The starting design is a nanobody that lies across the β-strands of an LppA family lipoprotein from Oerskovia jenensis, touching it with all three CDR loops and part of its framework. All structures and outcomes described here are model predictions, and none comes from an experiment.

Target sequence: MNTVFRRSVALVTGLLVAGLATGCATERSVDSMQDVKVVAEQGEELLAEVRTAIDQAVGPVTWDEMDASHFTETGEKVDGFRLARYTSANWVVQEPLIADPDRWTAALQATEATLQDHGYSTDTQILGTDKHAVVVWHDDTGRSIELGSSKATVLYFESGPQLGDPVDQ

Starting nanobody: QVQLVESGGGLVQAGGSLRLSCAASGSTFSTYYIGWYRQAPGKQRDFLAVISDDGDTNYADSVKGRFTISRDNAKNTAYLQMNSLKVEDTAVYYCAAIEFDYRIEYYWGQGTQVTVSS

Predicted structure:
């Protein structure tokens, strides 16, 4: 299914209204959200695991950490908490894995297998062409991993909306 | 940093057509992929179409054959031609400039409303 909505866009542009339980709609509740700092740590651990899986699948590559990670307030408030999201650094391999279809396929398969073990869904979005692609995986809480390749190969994590600071302390 | 403004939304009867525009400023348009997305009330934002910097395209199955993405790099503008519109196409439509070469970054417009009446 290619209707997965990127959580970073939803966090920037406003409140998700509770919608239909099926199809393209995703419902959220505060009970499914966690402290955004905990989610950030979990995301970083997952990114490291994905990097290792890709290294094993395509042969060792060099990952550069670029574009510092950060937290962003969404402007939403739920049940006494401000909502926030975490965006990791871009993890970059300075070569276009997509230029070698066998290596690119291996990287995608290793990433898919690792993410399925962590509850990320088959809501994979392939955005682009056979020379330039981004693939996105989401879990059911709106966390996402993106892997893209063009002139370089880039991997990052985005938390979706999670619990930030309490409104009243 | 690139800035995007969508236009061309409005009210149209089912079976009709609209052409959306996505005008870019503030950066070199020709180096970005341009994507079109939409968001209906209470739903997540859906991918519709993308056009690469060199003109290759891809479409979501739900709009393939009805929607056509294009770009005019001389005018710093991308377009979404929407034909055979249905009531379920009612949504806010967003364009995105997408940077893939050495990092993944998305730059979003503010959106334009499309309403398809029966």
């Amino acid at each position: 299914m290619n209707t997965v909505f990127r959580r970073s866009v939803a966090l920037v542009t406003g409140l998700l209204v509770a919608g239909l339980a099926t199809g393209c709609a995703t419902e959220r509740s505060v009970d499914s959200m966690q402290d955004v700092k905990v989610v950030a740590e979990q995301g970083e651990e997952l990114l490291a695991e994905v990097r290792t899986a890709i290294d094993q699948a395509v042969g060792p590559v060099t990952w550069d950490e670029m574009d510092a990670s950060h937290f962003t307030e969404t402007g939403e408030k739920v049940d006494g908490f401000r909502l926030a999201r975490y965006t990791s650094a871009n993890w970059v391999v300075q070569e276009p894995l997509i230029a070698d279809p066998d290596r690119w396929t291996a990287a995608l398969q290793a990433t898919e297998a690792t993410l399925q073990d962590h509850g990320y869904s088959t809501d994979t979005q392939i955005l682009g062409t056979d020379k330039h692609a981004v693939v996105v995986w989401h879990d059911d809480t709106g966390r996402s991993i993106e892997l893209g390749s063009s002139k370089a190969t880039v991997l990052y994590f985005e938390s979706g909306p999670q619990l930030g600071d309490p409104v009243d302390q | 940093q690139v800035q995007l403004v969508e236009s061309g939304g409005g009210l149209v009867q089912a079976g009709g057509s609209l052409r959306l525009s996505c005008a870019a400023s503030g950066s070199t348009f020709s180096t970005y992929y341009i994507g079109w997305y939409r968001q209906a009330p209470g739903k997540q934002r859906d991918f519709l179409a993308v056009i690469s910097d060199d003109g290759d395209t891809n479409y979501a199955d739900s709009v393939k054959g009805r929607f056509t993405i294009s770009r005019d790099n001389a005018k710093n503008t991308a377009y979404l031609q929407m034909n055979s519109l249905k009531v379920e196409d009612t949504a806010v439509y967003y364009c995105a400039a997408i940077e893939f070469d050495y990092r993944i970054e998305y730059y979003w417009g503010q959106g334009t409303q499309v309403t398809v009446s029966s």

Residues are numbered sequentially along each chain, not by an antibody scheme. In the binder's CDR3, Phe100, Ile104 and Tyr106 cover a largely hydrophobic target surface that includes Leu127, Val134, Val154 and Tyr156. Binder Asp101 and Arg103 form salt bridges with target Lys151 and Asp67, respectively.

What does Y33H do in CDR1? The binder's Tyr33 rests against target His132 and hydrogen-bonds to it. The mutation is predicted to improve binding, and this variant becomes the running best. His33 still touches His132, but the hydrogen bond is gone and the binder settles differently. A smaller ring may fit more easily, though the contacts do not explain the gain.

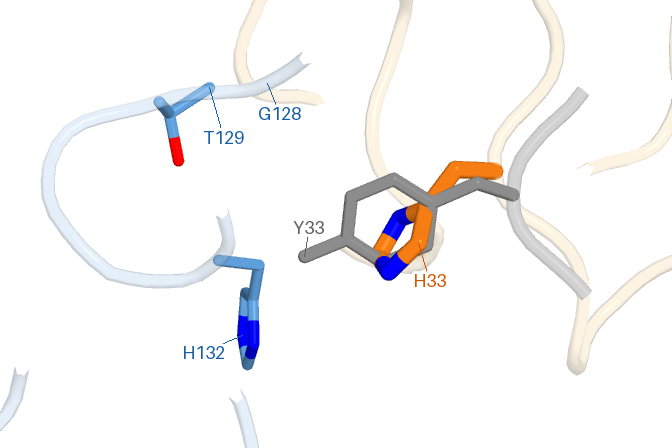
Y33H, with the old side chain in gray, the new one in orange, and target Gly128, Thr129 and His132 in blue. Here and below, any dashes link polar atoms that lie close in one sampled model; the discussion ignores those that don't recur across predictions.

How does Y102T fare in CDR3? The binder's Tyr102 lies against Lys151 and Ala152 in a target loop. Computed binding goes down, so tyrosine stays. Thr102 only grazes the target, and neighboring binder Asp101 loses its hydrogen bonds to target Ser150 and Ala152. Threonine is probably too short to support this edge of the interface.

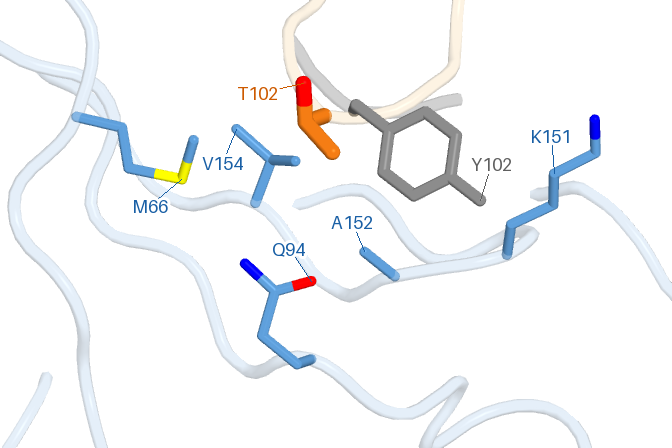
Y102T beside target Met66, Gln94, Lys151 and Ala152.

What comes of adding a hydroxyl with F100Y? The binder's Phe100, in CDR3, contacts target His132, Ala133, Val134 and Ser150. Predicted binding is about the same, and the running best stands. Of those partners Tyr100 keeps only Val134, while binder Asp101 gains a backbone hydrogen bond to target Lys151. The losses and the gain may cancel.

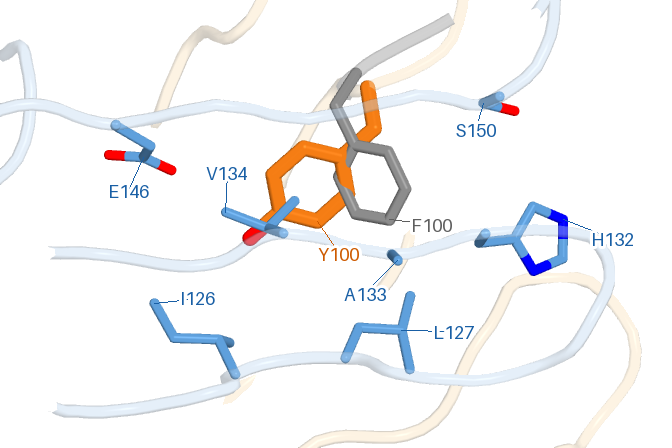
F100Y among target His132, Ala133, Val134 and Ser150.

What about Y102L? This mutation puts a branched hydrophobic side chain in place of the binder ring that meets target Lys151 and Ala152. It is disfavored by the calculation and set aside. Like threonine, leucine makes only glancing contacts, and binder Asp101 again loses its hydrogen bonds to the target loop. Hydrophobicity alone seems insufficient here.

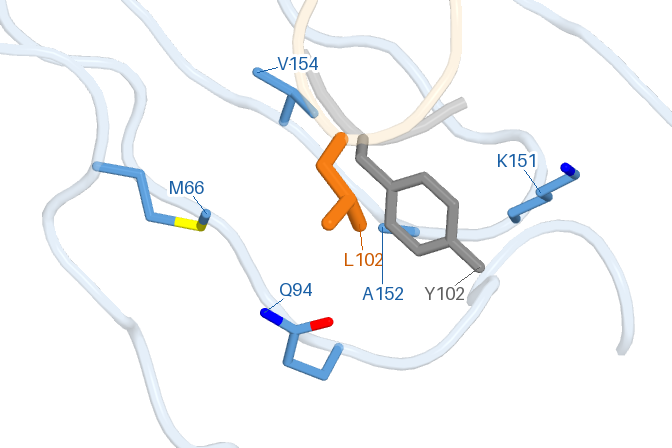
Y102L near target Met66, Lys151, Ala152 and Val154.

How does the interface respond to F100L? The mutation removes the binder's aromatic ring from its place against target His132, Ala133, Val134 and Ser150. The result is a predicted gain, and F100L joins Y33H in the running best. Leu100 touches target His132, Val134, Gly148 and Ser150, and binder His33 now reaches target Leu127. Leucine may nestle against these strands more readily than the flat ring of phenylalanine or tyrosine.

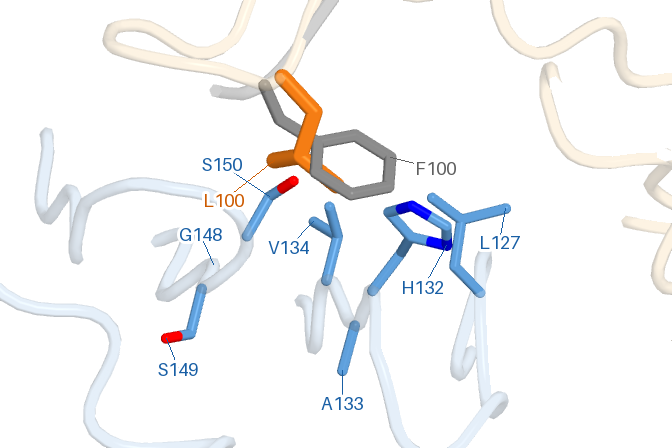
F100L with target Leu127, His132, Val134, Gly148 and Ser150.

What happens in CDR2 with S52N? The binder's Ser52 only brushes target His132. The mutation is expected to reduce affinity and is not kept. Asn52 touches His132 and hydrogen-bonds to target Thr129, but the binder moves. Its Asp54 loses a salt bridge to target Lys131, and contact with target Leu127 passes from its His33 and Val50 to its Tyr37 and Phe47. The new hydrogen bond apparently does not repay the rearrangement.

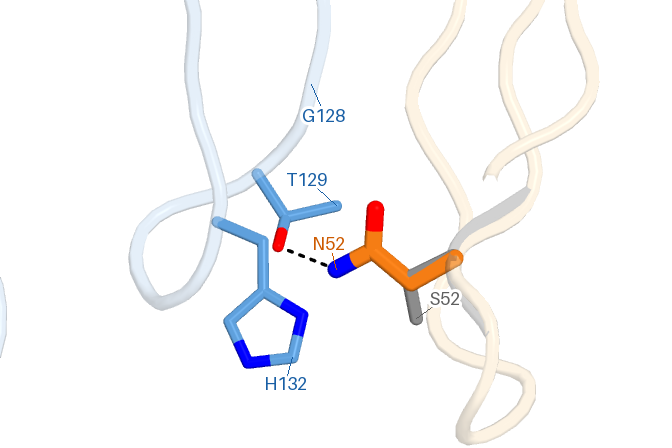
S52N near target Gly128, Thr129 and His132, with the old binder laid onto the new pose.

Does I98S make a difference? The binder's Ile98, near the start of CDR3, has just a faint contact with target Ile126. The predicted loss is large, so isoleucine remains. The calculation cannot place this variant reliably on the target, leaving no new contacts to interpret. One possibility is that a hydrophobic side chain here supports the shape of CDR3 in a way that small, polar serine cannot.

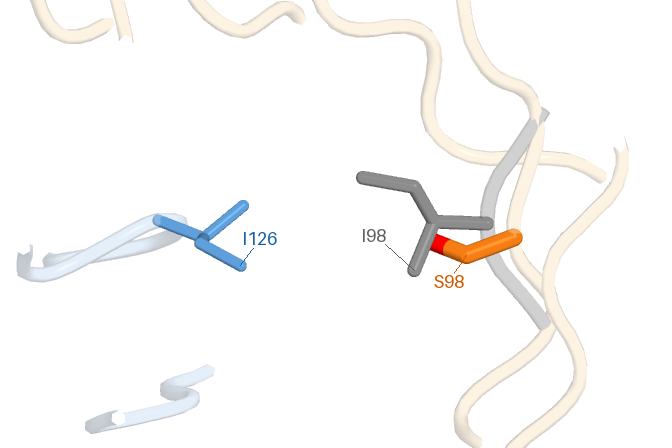
I98S near target Ile126, with the variant laid onto the earlier design's pose.

What does a larger ring do in Y106W? The binder's Tyr106, late in CDR3, touches target Ile126 and hydrogen-bonds to target Glu146. Computed binding goes up, and Y106W is carried forward. Trp106 preserves the bond to Glu146 and meets target Ala21 and Val134. As the binder resettles, its Tyr37 reaches target Gln125, while its Arg45 and Asn58 gain hydrogen bonds to target Thr124 and Gly128, respectively. The indole likely helps by offering more nonpolar surface while still donating a hydrogen bond.

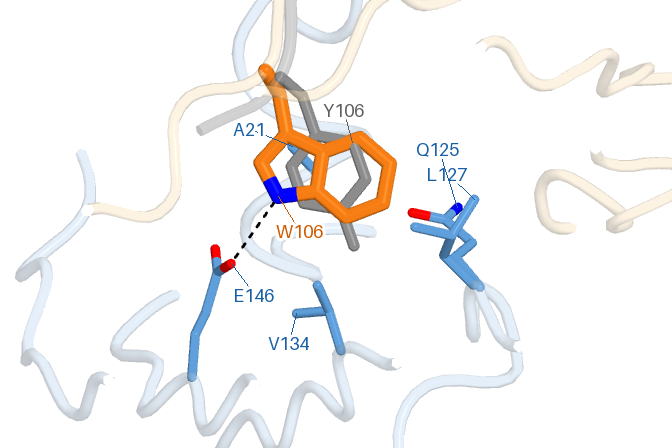
Y106W with target Ala21, Val134 and Glu146, the old binder superimposed on the new pose.

How is a positive charge received in Y102K? In the running best, the binder's Tyr102 leans on target Ala152. Predicted affinity hardly changes, and tyrosine is retained. Lys102 stretches to target Met66 and Val92 and hydrogen-bonds to target Gln94, while binder Asp101 loses its salt bridge and backbone hydrogen bond to the target loop. Unlike threonine and leucine in the earlier design, lysine finds new partners, which may offset the loss.

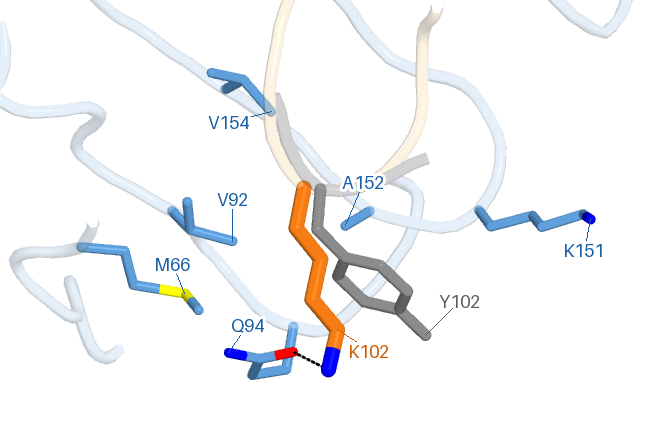
Y102K among target Met66, Val92, Gln94 and Ala152.

What follows from W106F? The binder's Trp106 contacts target Ala21 and Val134 and hydrogen-bonds to target Glu146. This mutation is predicted to impair binding sharply, so tryptophan stays. Phe106 touches only target Ile126, and the framework's links from Tyr37 and Arg45 to target Gln125 and Thr124 disappear. Tyrosine and tryptophan can both donate a hydrogen bond to Glu146, whereas phenylalanine cannot. That, together with its smaller surface than tryptophan, probably accounts for the drop.

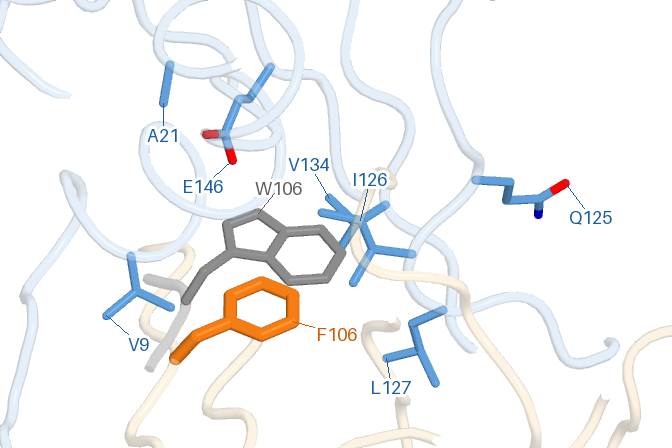
W106F beside target Ala21, Ile126, Val134 and Glu146.

Does removing a hydroxyl with Y102F matter? The binder's Tyr102 sits against target Ala152. Computed binding stays about level, and the variant is not adopted. Phe102 makes the same contact, suggesting that the ring does the work and the hydroxyl adds little.

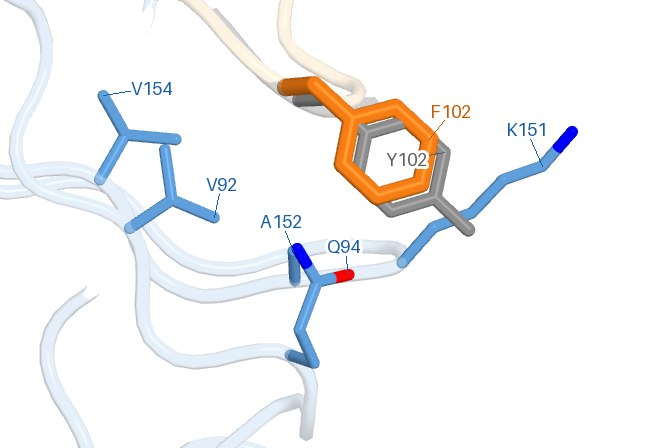
Y102F near target Val92, Gln94, Lys151 and Ala152.

What does a change of branching do in I104L? The binder's Ile104, in CDR3, nests among target strand residues Val134, Glu146, Leu147, Val154 and Tyr156. The swap brings a predicted loss, leaving the running best unchanged. Leu104 no longer reaches Leu147 or Val154, and binder Arg45 loses its backbone hydrogen bond to target Thr124. The two side chains are the same size, so this patch appears to be selective for shape.

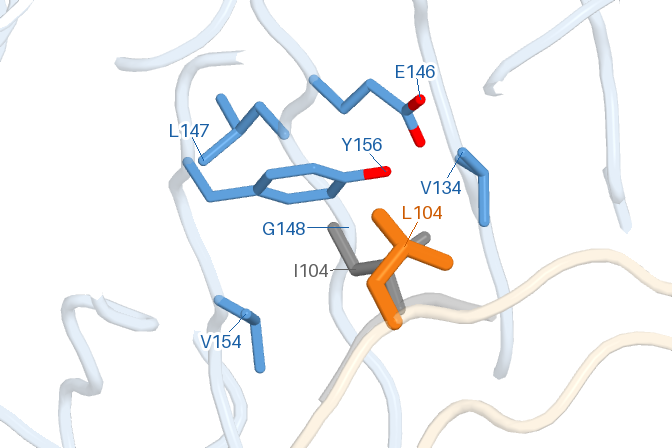
I104L against target Val134, Glu146, Leu147, Val154 and Tyr156.

What if Y102Q and I104A come together? Binder Tyr102 touches target Ala152, while binder Ile104 covers the strand patch just described. The pair is strongly disfavored by the calculation, and neither is kept. Gln102 meets target Met66. Ala104 retains target Glu146 and Tyr156, adding a backbone hydrogen bond to the latter, but gives up Val134, Leu147 and Val154. Binder Asp101 also loses contacts with the target loop. Lost hydrophobic burial is a plausible cause, though the two mutations' effects cannot be separated.

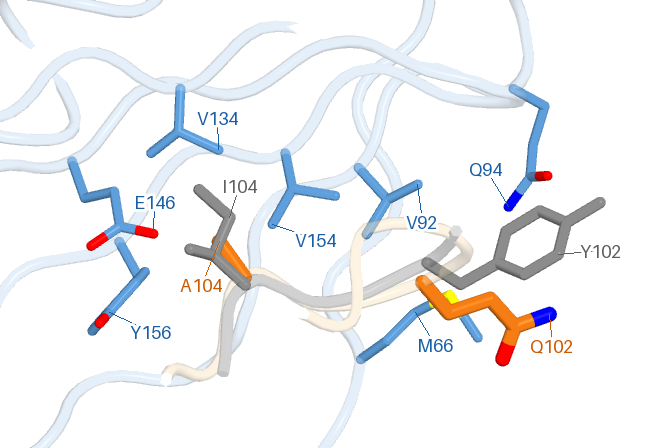
Y102Q and I104A with target Met66, Val134, Glu146, Val154 and Tyr156.

How do D53S and I98V work as a pair? The binder's Asp53, in CDR2, skims target His132, and its Ile98 now rests on target Leu127. This variant is expected to enhance affinity and becomes the running best. Ser53 has no consistent partner on the target, and Val98 stays on Leu127. Binder Tyr37 trades its contact with target Gln125 for a hydrogen bond to the backbone of Ile126, while binder Gln44 and Val50 reach target Thr124 and Thr129, respectively. Valine, unlike serine, keeps position 98 hydrophobic and may allow a closer fit, but neither mutation can be credited alone.

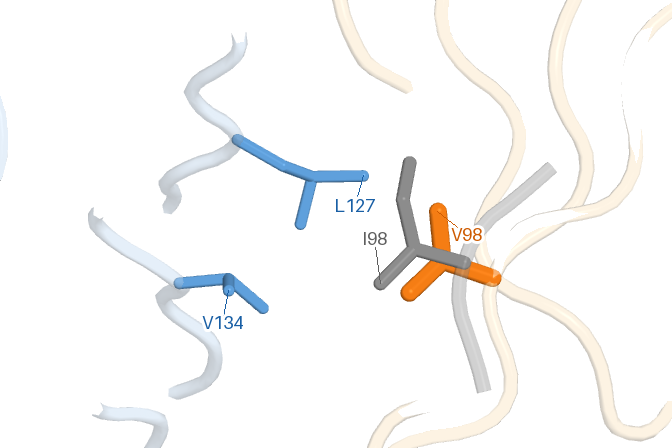
I98V beside target Leu127 and Val134.

What do V50T and Y59L do in CDR2? Binder Val50 contacts target Leu127 and Thr129, while binder Tyr59 scarcely reaches target Phe5. The calculation finds little difference, so the running best holds. Thr50 keeps valine's partners and adds a hydrogen bond to the backbone of target Gly128. Leu59 makes no lasting contact, and binder Gln44 parts from target Thr124. The new bond may merely balance that loss and the cost of burying a hydroxyl.

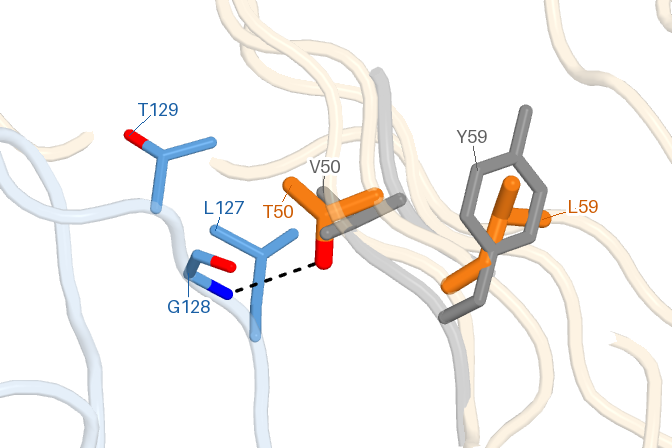
V50T and Y59L with target Leu127, Gly128 and Thr129.

The best design overall carries Y33H, D53S, I98V, F100L and Y106W. It shows a large predicted gain over the start, and its interface is modeled with confidence.

Final nanobody: QVQLVESGGGLVQAGGSLRLSCAASGSTFSTYHIGWYRQAPGKQRDFLAVISSDGDTNYADSVKGRFTISRDNAKNTAYLQMNSLKVEDTAVYYCAAVELDYRIEWYWGQGTQVTVSS

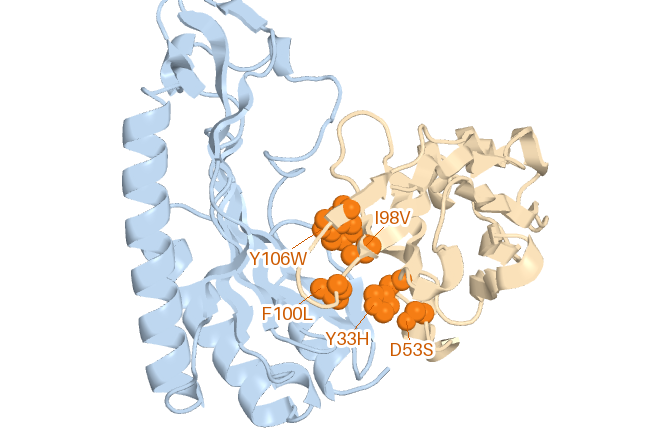
The whole final complex, with the target in pale blue, the binder in pale orange and the side chains that differ from the start as orange spheres.

Against this target, the predictions favor a CDR3 that fits well-shaped hydrophobic side chains onto the strands around target Val134. On the binder, that means leucine over an aromatic ring at 100, isoleucine at 104, and tryptophan at 106, where a broad ring can also hydrogen-bond to target Glu146. Binder position 98 suits valine or isoleucine beside target Leu127, and position 33 does better with histidine than tyrosine against target His132.

Around this core, the favored design keeps salt bridges from binder Asp101 to target Lys151 and from binder Arg103 to target Asp67. Its Tyr37, Arg45 and Asn58 add hydrogen bonds along the target stretch from Thr124 to Gly128. Binder position 102 accepts tyrosine, phenylalanine or lysine, each of which finds a firm contact.

The predictions argue against serine at binder position 98, threonine or leucine at 102, leucine at 104, phenylalanine at 106, and the combination of Gln102 with Ala104. They also discourage adding a hydrogen bond that displaces existing contacts, as binder Asn52 appears to do.